# A nanobody against ribosomal protein S18 acetylase RimI

The target was ribosomal protein S18 acetylase RimI from Sphingomonadales.

Target sequence: MGEERSQEIESEQAKMHTASAARRWREMVADDLPRVLAIADKCHPDHPEDEAVFRERLELFAGGCCVLEQDGETVGYIICHPATFGHPVPLDTLLGALPDNADVLYIHDISIDLGMRGKGLASEAVDHAKRLARKHDYDRVALVAVNRSQDFWAKHEFMIIADEDIGKALVGYGGASSYMVCDLT

Starting nanobody, numbered sequentially along its chain: QWQLVESGGGLVQAGGSLRLSCTASGFSISYATMGWYRQTAGNEREWVAFITTRGNTLYADSVKGRFTISRDNAKNTVYLQMNSLKPEDTAVYYCAALYLNGRNKLDSRMYWGQGTPVTVSS

Predicted starting complex, target first:
Amino acid sequence: MGEERSQEIESEQAKMHTASAARRWREMVADDLPRVLAIADKCHPDHPEDEAVFRERLELFAGGCCVLEQDGETVGYIICHPATFGHPVPLDTLLGALPDNADVLYIHDISIDLGMRGKGLASEAVDHAKRLARKHDYDRVALVAVNRSQDFWAKHEFMIIADEDIGKALVGYGGASSYMVCDLT
Amino acid sequence: QWQLVESGGGLVQAGGSLRLSCTASGFSISYATMGWYRQTAGNEREWVAFITTRGNTLYADSVKGRFTISRDNAKNTVYLQMNSLKPEDTAVYYCAALYLNGRNKLDSRMYWGQGTPVTVSS
């Protein structure tokens, strides 16, 4: 009997015992990076990024970096950080520092291991990212939608912003990418 | 003051058509992504469609091929043409705008209309 639809994330305190079959989001640590990179390579074969990028994001803003565990295995991750609205971050590029006047929480990446797809986990990850934004006092979340994912994000109340300067910044993402924003207020 | 006013809702038989309009006042929709959402009693608001400033459109799977969103910037109006209506399309339909205040700056906010009810009878 495998894990079916046991979704325990919001009930974690009601189940204070550690269970071997538990599924939970927790903060990412450096030791997670090899598994995170393995998931990223499977989910984004057309948009590879160096380990240094992931490591920097974790070092700059650990509070926006989370992993999803299932049965002691990392099966997904979130990487978010403070950013400047309207300025997409180029792929495979170091930030150097967080901006002084950050006004949006930027989702760099949300990925769920391919073997775990179809269980609503990507939607749970988006909801978690929105909670992270509220926790850190951001009232907007931004991202670049790739791989024709715009309708998934639209279901989560993200809307496309089409702007000339943003479009120039998206060149490295390839065709059919969009800068999308969700207003949490 | 900025407003979005929806019109065109009403009662229609299954298989019929309606055209919703949303007219903005106080700002130009030329600088906004426009969208339609719908809500039934006791449920969360559901995305239906949106159209960008450049005219690119996206649709929810439940309405693809039946609904068409369009914009007429000269009339400051966005439309939702709803064809082959089903009882499941019964909802209050809301117009939404994500407006950019002249630049990609802190002033972009989402604005909502008051809604127009649509009832599709079987």

All structures and changes in binding described here were computed, not measured.

## CDR2 and CDR3 side chains

Round 1 paired F50L/L106R, and the predicted hold on the target was firmer than that of the starting design. Binder Phe50 had touched target Ala154, Met159, Ile160 and Met180, whereas leucine reached only Ile160. Binder Leu106 had simply rested against target Asp103. Arginine added a salt bridge to that acid and hydrogen bonds to target Asn101 and Arg140. Charge pairing plausibly helped, although the round did not separate the swaps. Both entered the template, the best design so far.

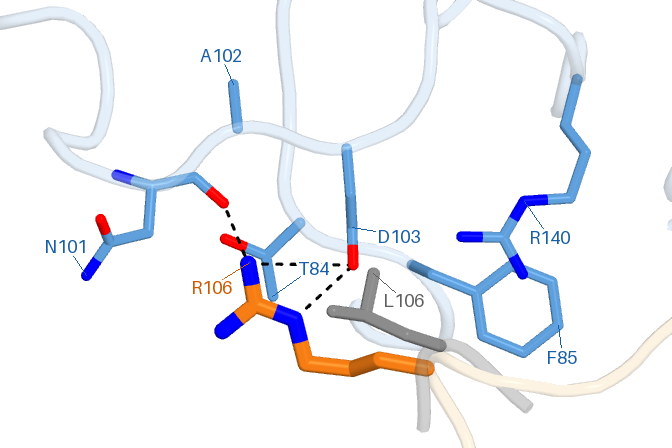
L106R near target Asn101, Asp103 and Arg140, with the old side chain gray, the new one orange and target residues blue. Dashes in these pictures mark polar contacts in a single prediction; some don't hold up in repeat predictions, and the text doesn't count them.

In round 2, computed affinity following M110L turned out much lower. Binder Met110, in CDR3, had lain against target Met159 and Asp183, its backbone hydrogen-bonded to the latter. The variant had no reliable placement, but a shorter, branched chain may have fitted this site poorly.

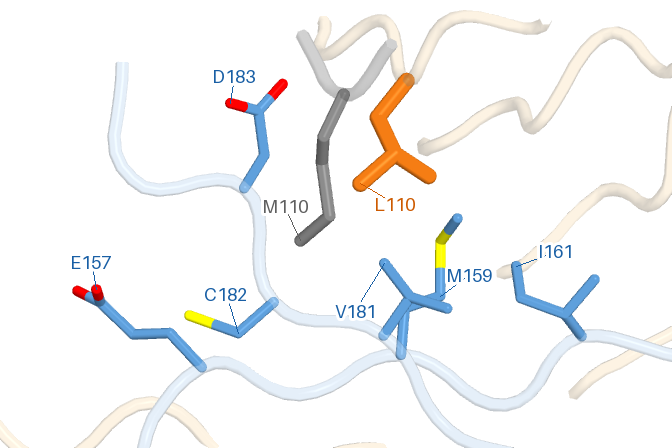
M110L beside target Glu157, Met159 and Asp183.

For A97V, in round 3, the predicted outcome was a large loss of affinity. Binder Ala97, in CDR3, had made no steady target contact, so the contacts did not explain the loss. Extra bulk may have disturbed the base of the loop.

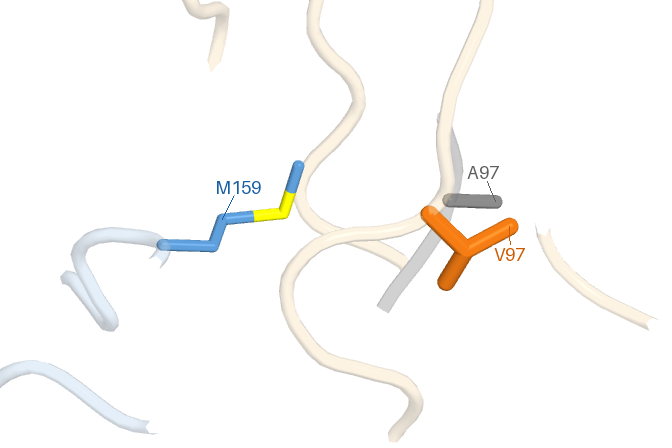
A97V laid onto the earlier design's pose, near target Met159.

When round 4 introduced T52I/M110P, the modelled complex was much weaker and its geometry uncertain. Binder Thr52, in CDR2, had only grazed target Ala162. Proline at binder position 110 would constrain a backbone that had bonded to target Asp183, but neither swap could be blamed alone.

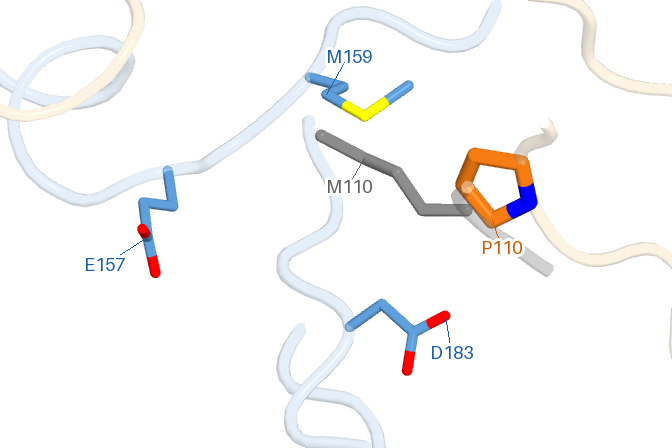
M110P beside target Glu157, Met159 and Asp183.

With S28T/T52S in round 5, the binder's predicted hold loosened. Its Ser28, in CDR1, had no lasting target contact, and its Thr52 lay at the margin of target Ala162. No dependable structure emerged to distinguish their effects.

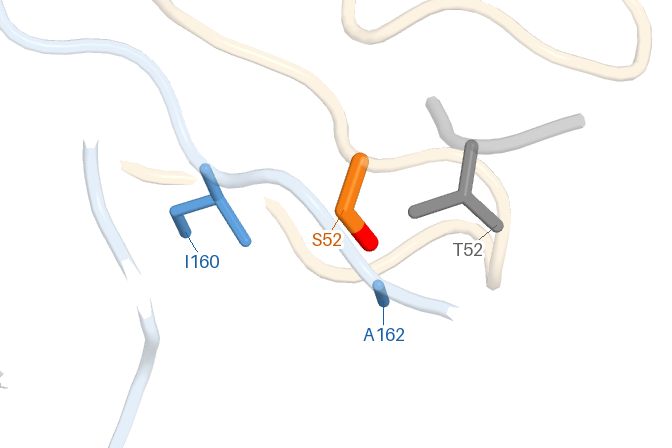
T52S, from the paired swap, near target Ile160 and Ala162.

Round 6 took T52S alone, which appeared to compromise predicted binding, so the CDR1 swap was not needed for a loss. Serine kept the hydroxyl of threonine but lacked its methyl group. That group may have supported local packing, though the variant could not be placed well enough to tell.

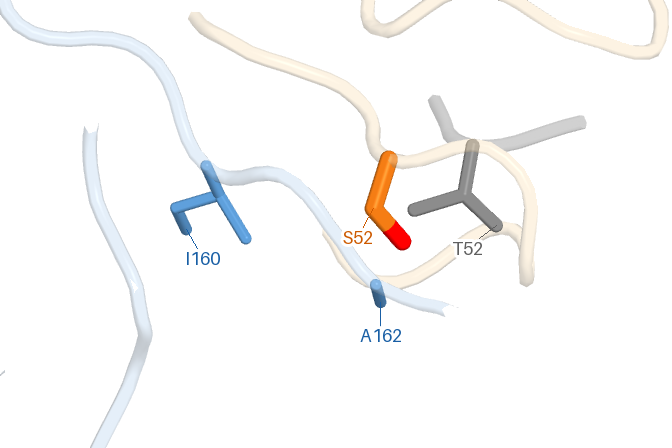
T52S alone, near target Ile160 and Ala162.

Judged against the template, the D107G variant of round 7 had a looser predicted hold. Binder Asp107 had only brushed target Arg140, which explained little. Glycine may have made CDR3 more flexible and so costlier to order on binding.

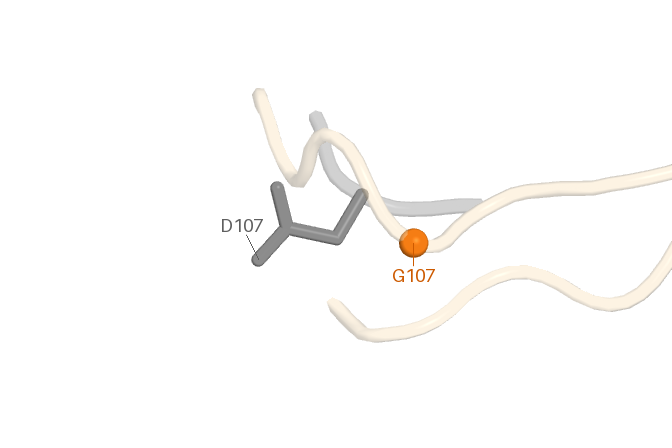
D107G, with no target residue close enough to be drawn.

Modelled affinity after R106N, in round 8, came out far lower, with no settled binding mode. Short, neutral asparagine could not reproduce the salt bridge from binder Arg106 to target Asp103, and probably could not reach the backbone of target Asn101.

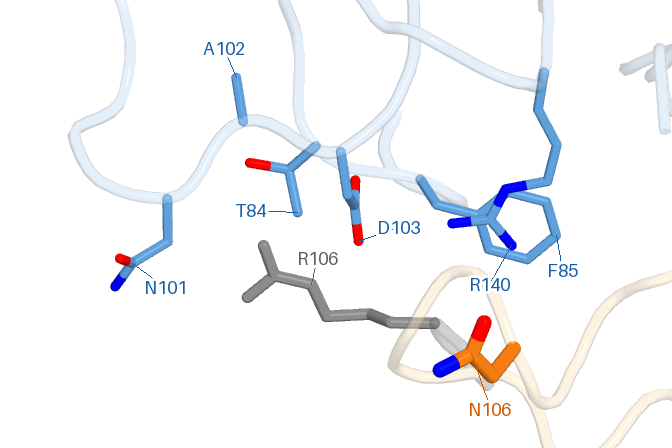
R106N laid onto the earlier design's pose, near target Asn101, Asp103 and Arg140.

The prediction for L50V in round 9 was a steep loss of affinity. Binder Leu50, in CDR2, had leaned on target Ile160. Valine, one carbon shorter, may have fallen short of this nonpolar partner, although its position was unresolved.

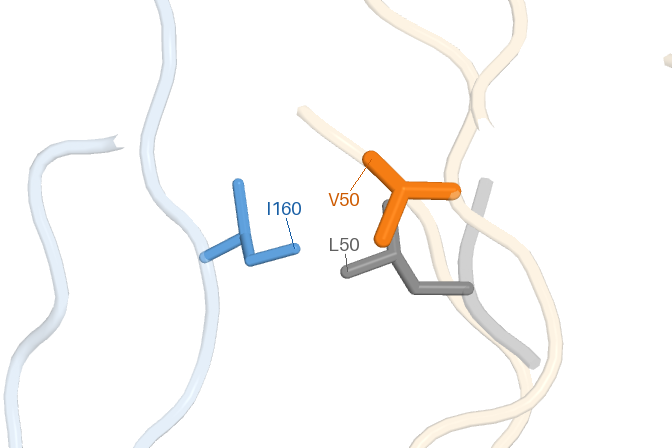
L50V beside target Ile160.

## The surface around target Met159 and Asp183

When R54H/L98N was introduced in round 10, the predicted complex was far weaker and poorly defined. Binder Arg54 had skimmed target Ala162 and Glu164, while binder Leu98 had covered target Met159 and Ile161. A polar amide seemed ill suited to that hydrophobic pair, but its effect was not isolated.

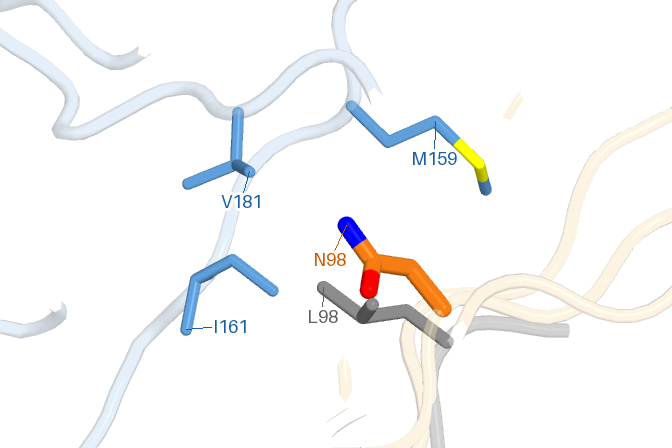
L98N near target Met159, Ile161 and Val181.

With L98R alone in round 11, the computed hold loosened sharply, leaving no trustworthy arrangement of the partners. Burying a charge where leucine had met target Met159 and Ile161 was a likely cost.

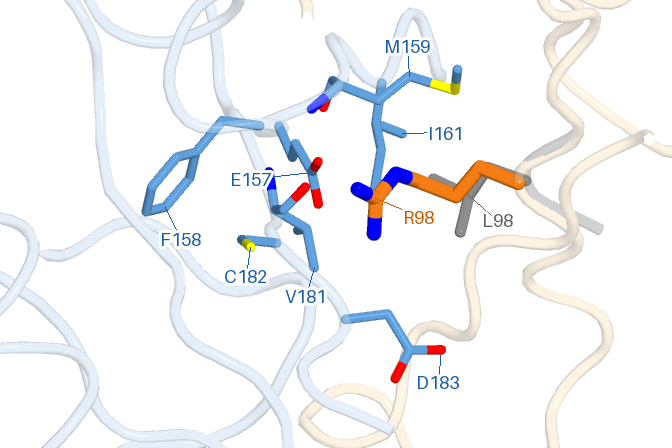
L98R laid onto the earlier design's pose, near target Met159, Ile161, Val181 and Asp183.

In round 12, M110R appeared to compromise predicted binding severely. Binder Met110 had contacted target Met159 and Asp183, and arginine might have suited the acid. On this template, however, the variant found no convincing fit, and the contacts left the loss unexplained.

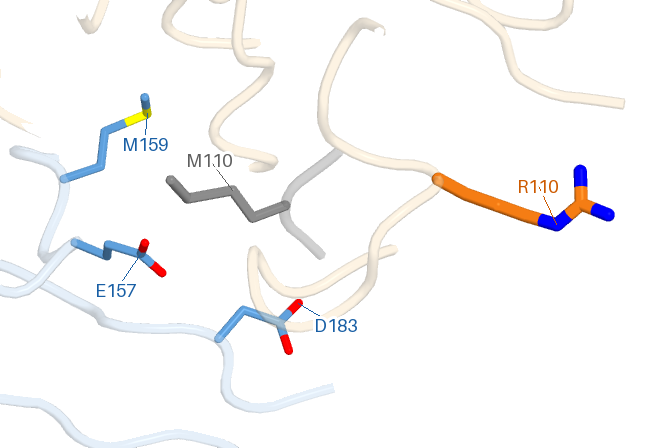
M110R laid onto the earlier design's pose, near target Glu157, Met159 and Asp183.

Compared with the template, the L98Y variant of round 13 had a far firmer predicted hold. Binder Tyr98 kept leucine's contacts with target Met159 and Ile161, extended to Phe85, Val181 and Asp183, and hydrogen-bonded to Asp183. Its ring apparently covered the nonpolar patch while its hydroxyl met the acidic edge. Elsewhere, binder Leu100 gained contact with target Phe85, while binder Lys105 and Arg109 lost salt bridges to target Asp165 and Asp139, respectively. The swap joined the template.

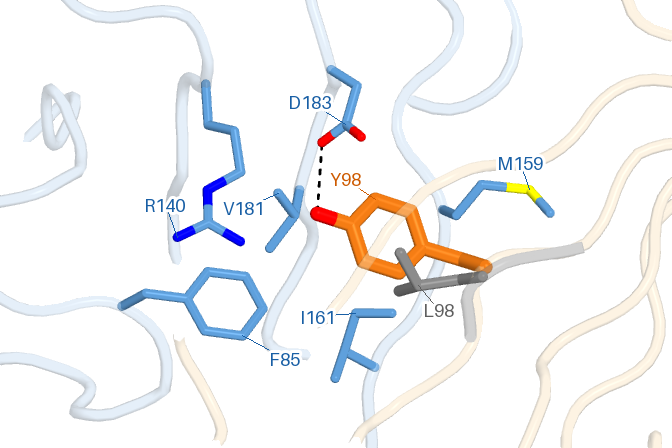
L98Y among target Phe85, Met159, Ile161, Val181 and Asp183.

## CDR3 opposite the target's acidic residues

Predicted affinity following the reversion R106L, in round 14, turned out much lower. Leucine still touched target Asp103 but lost the salt bridge, along with the backbone hydrogen bond to target Arg140. Binder Tyr98 also parted from target Asp183, suggesting that Arg106 helped seat the wider loop.

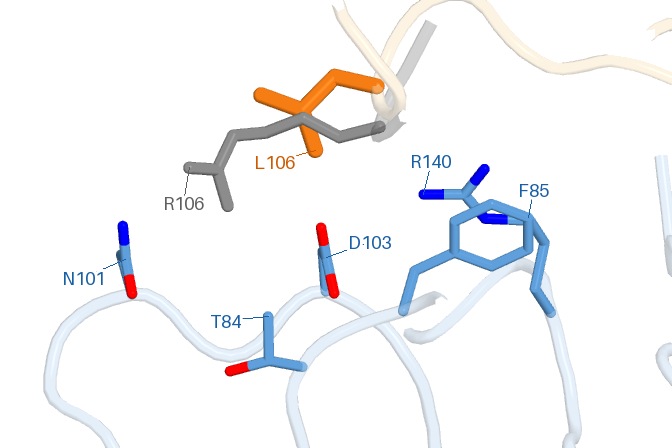
R106L near target Asn101, Asp103 and Arg140.

For M110W in round 15, the computed result was a large loss of affinity, without a credible bound structure. The rigid indole may have been too bulky for the space methionine had occupied beside target Met159 and Asp183.

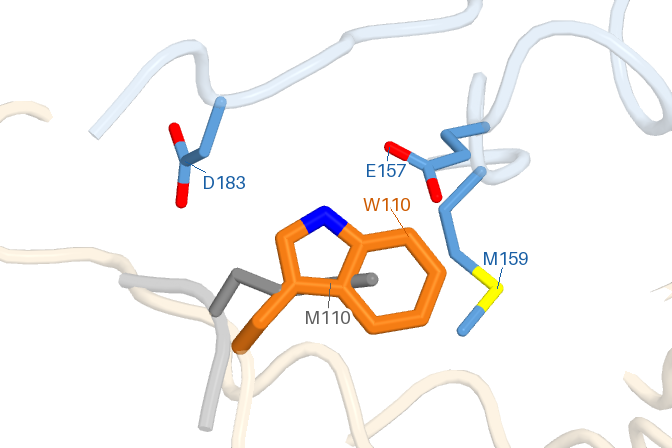
M110W beside target Glu157, Met159 and Asp183.

When round 16 introduced M110R on the template carrying Tyr98, the modelled complex was tighter. Binder Arg110 preserved methionine's contacts and added a salt bridge to target Glu157 and hydrogen bonds to the backbones of target Asp183 and Thr185. Only binder position 98 differed from round 12, so tyrosine may have steadied the loop enough for arginine to reach these partners. The swap was carried forward.

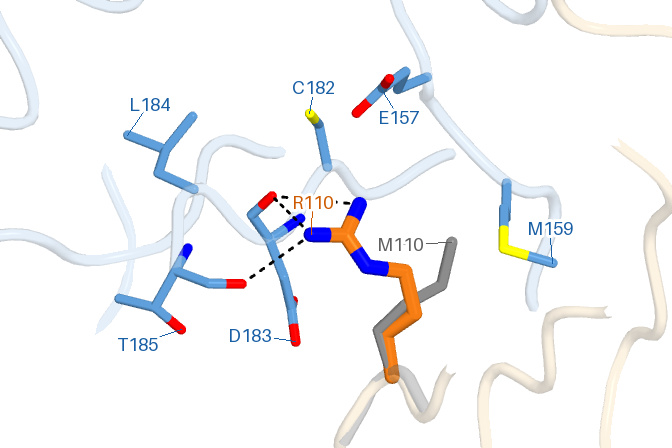
M110R among target Glu157, Met159, Asp183 and Thr185.

## The base of CDR3

With A97L in round 17, the expected hold loosened greatly, and the binder could not be placed with confidence. Its Ala97 had made only glancing contact with target Met159. As with valine, the larger side chain may have crowded the binder's own loop.

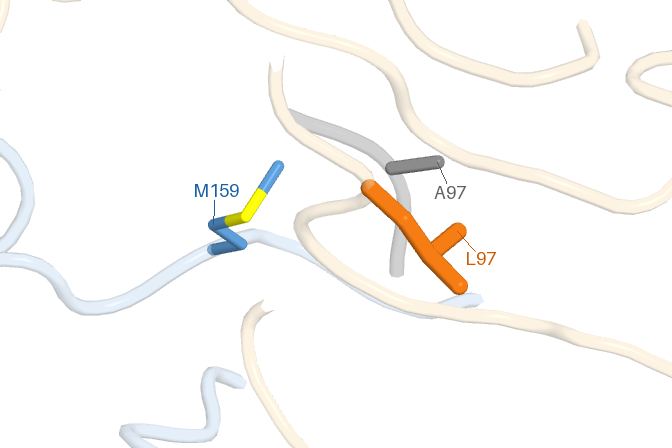
A97L laid onto the earlier design's pose, near target Met159.

In round 18, A96L appeared to impair computed binding. Leucine touched target Met159, as binder Ala96 had, but binder Arg110 lost its contact with that methionine. The added bulk seemed to displace a neighbour without gaining a partner.

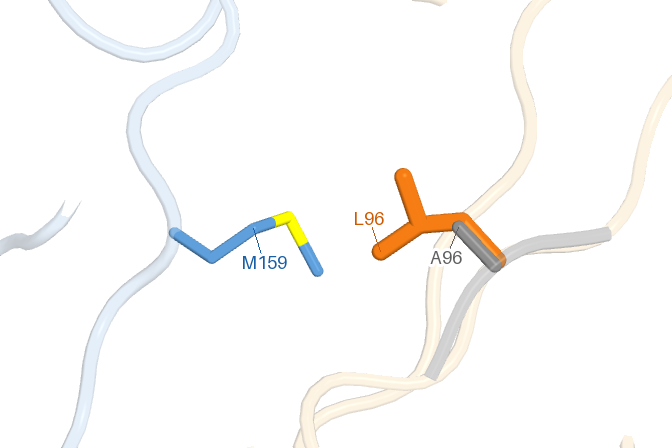
A96L beside target Met159.

## The assembled interface

The best design was that of round 16, which carried F50L/L98Y/L106R/M110R and was predicted to bind far better than the start.

Final sequence: QWQLVESGGGLVQAGGSLRLSCTASGFSISYATMGWYRQTAGNEREWVALITTRGNTLYADSVKGRFTISRDNAKNTVYLQMNSLKPEDTAVYYCAAYYLNGRNKRDSRRYWGQGTPVTVSS

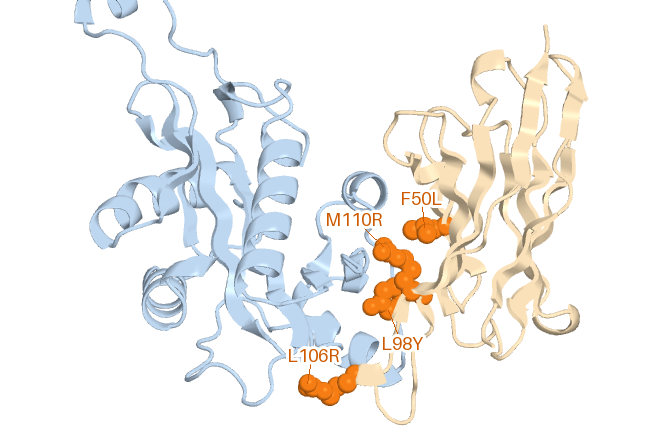
The whole final complex, with the target pale blue, the binder pale orange and side chains that differ from the start as orange spheres.

The predictions favored a binder that covered the target's nonpolar stretch from Met159 to Ile161 and paired with the surrounding acids. Binder position 98 did best with tyrosine, which offered both a broad ring and a hydrogen bond to target Asp183. Position 106 called for the length and charge of arginine opposite target Asp103. Position 110 preferred a long, unbranched chain: methionine or, only once Tyr98 was present, arginine reaching target Glu157. In CDR2, Leu50 and Thr52 finished against target Met159 and Ile160, respectively.

The predictions disfavored enlarging binder Ala96 or Ala97, trimming Leu50 to valine or Thr52 to serine, and placing glycine at 107 or arginine at 98. They also weighed against leucine or asparagine at 106 and leucine or tryptophan at 110. Added positive charge was favored where it had an acidic partner and, it seemed, enough neighbouring packing to hold it in place.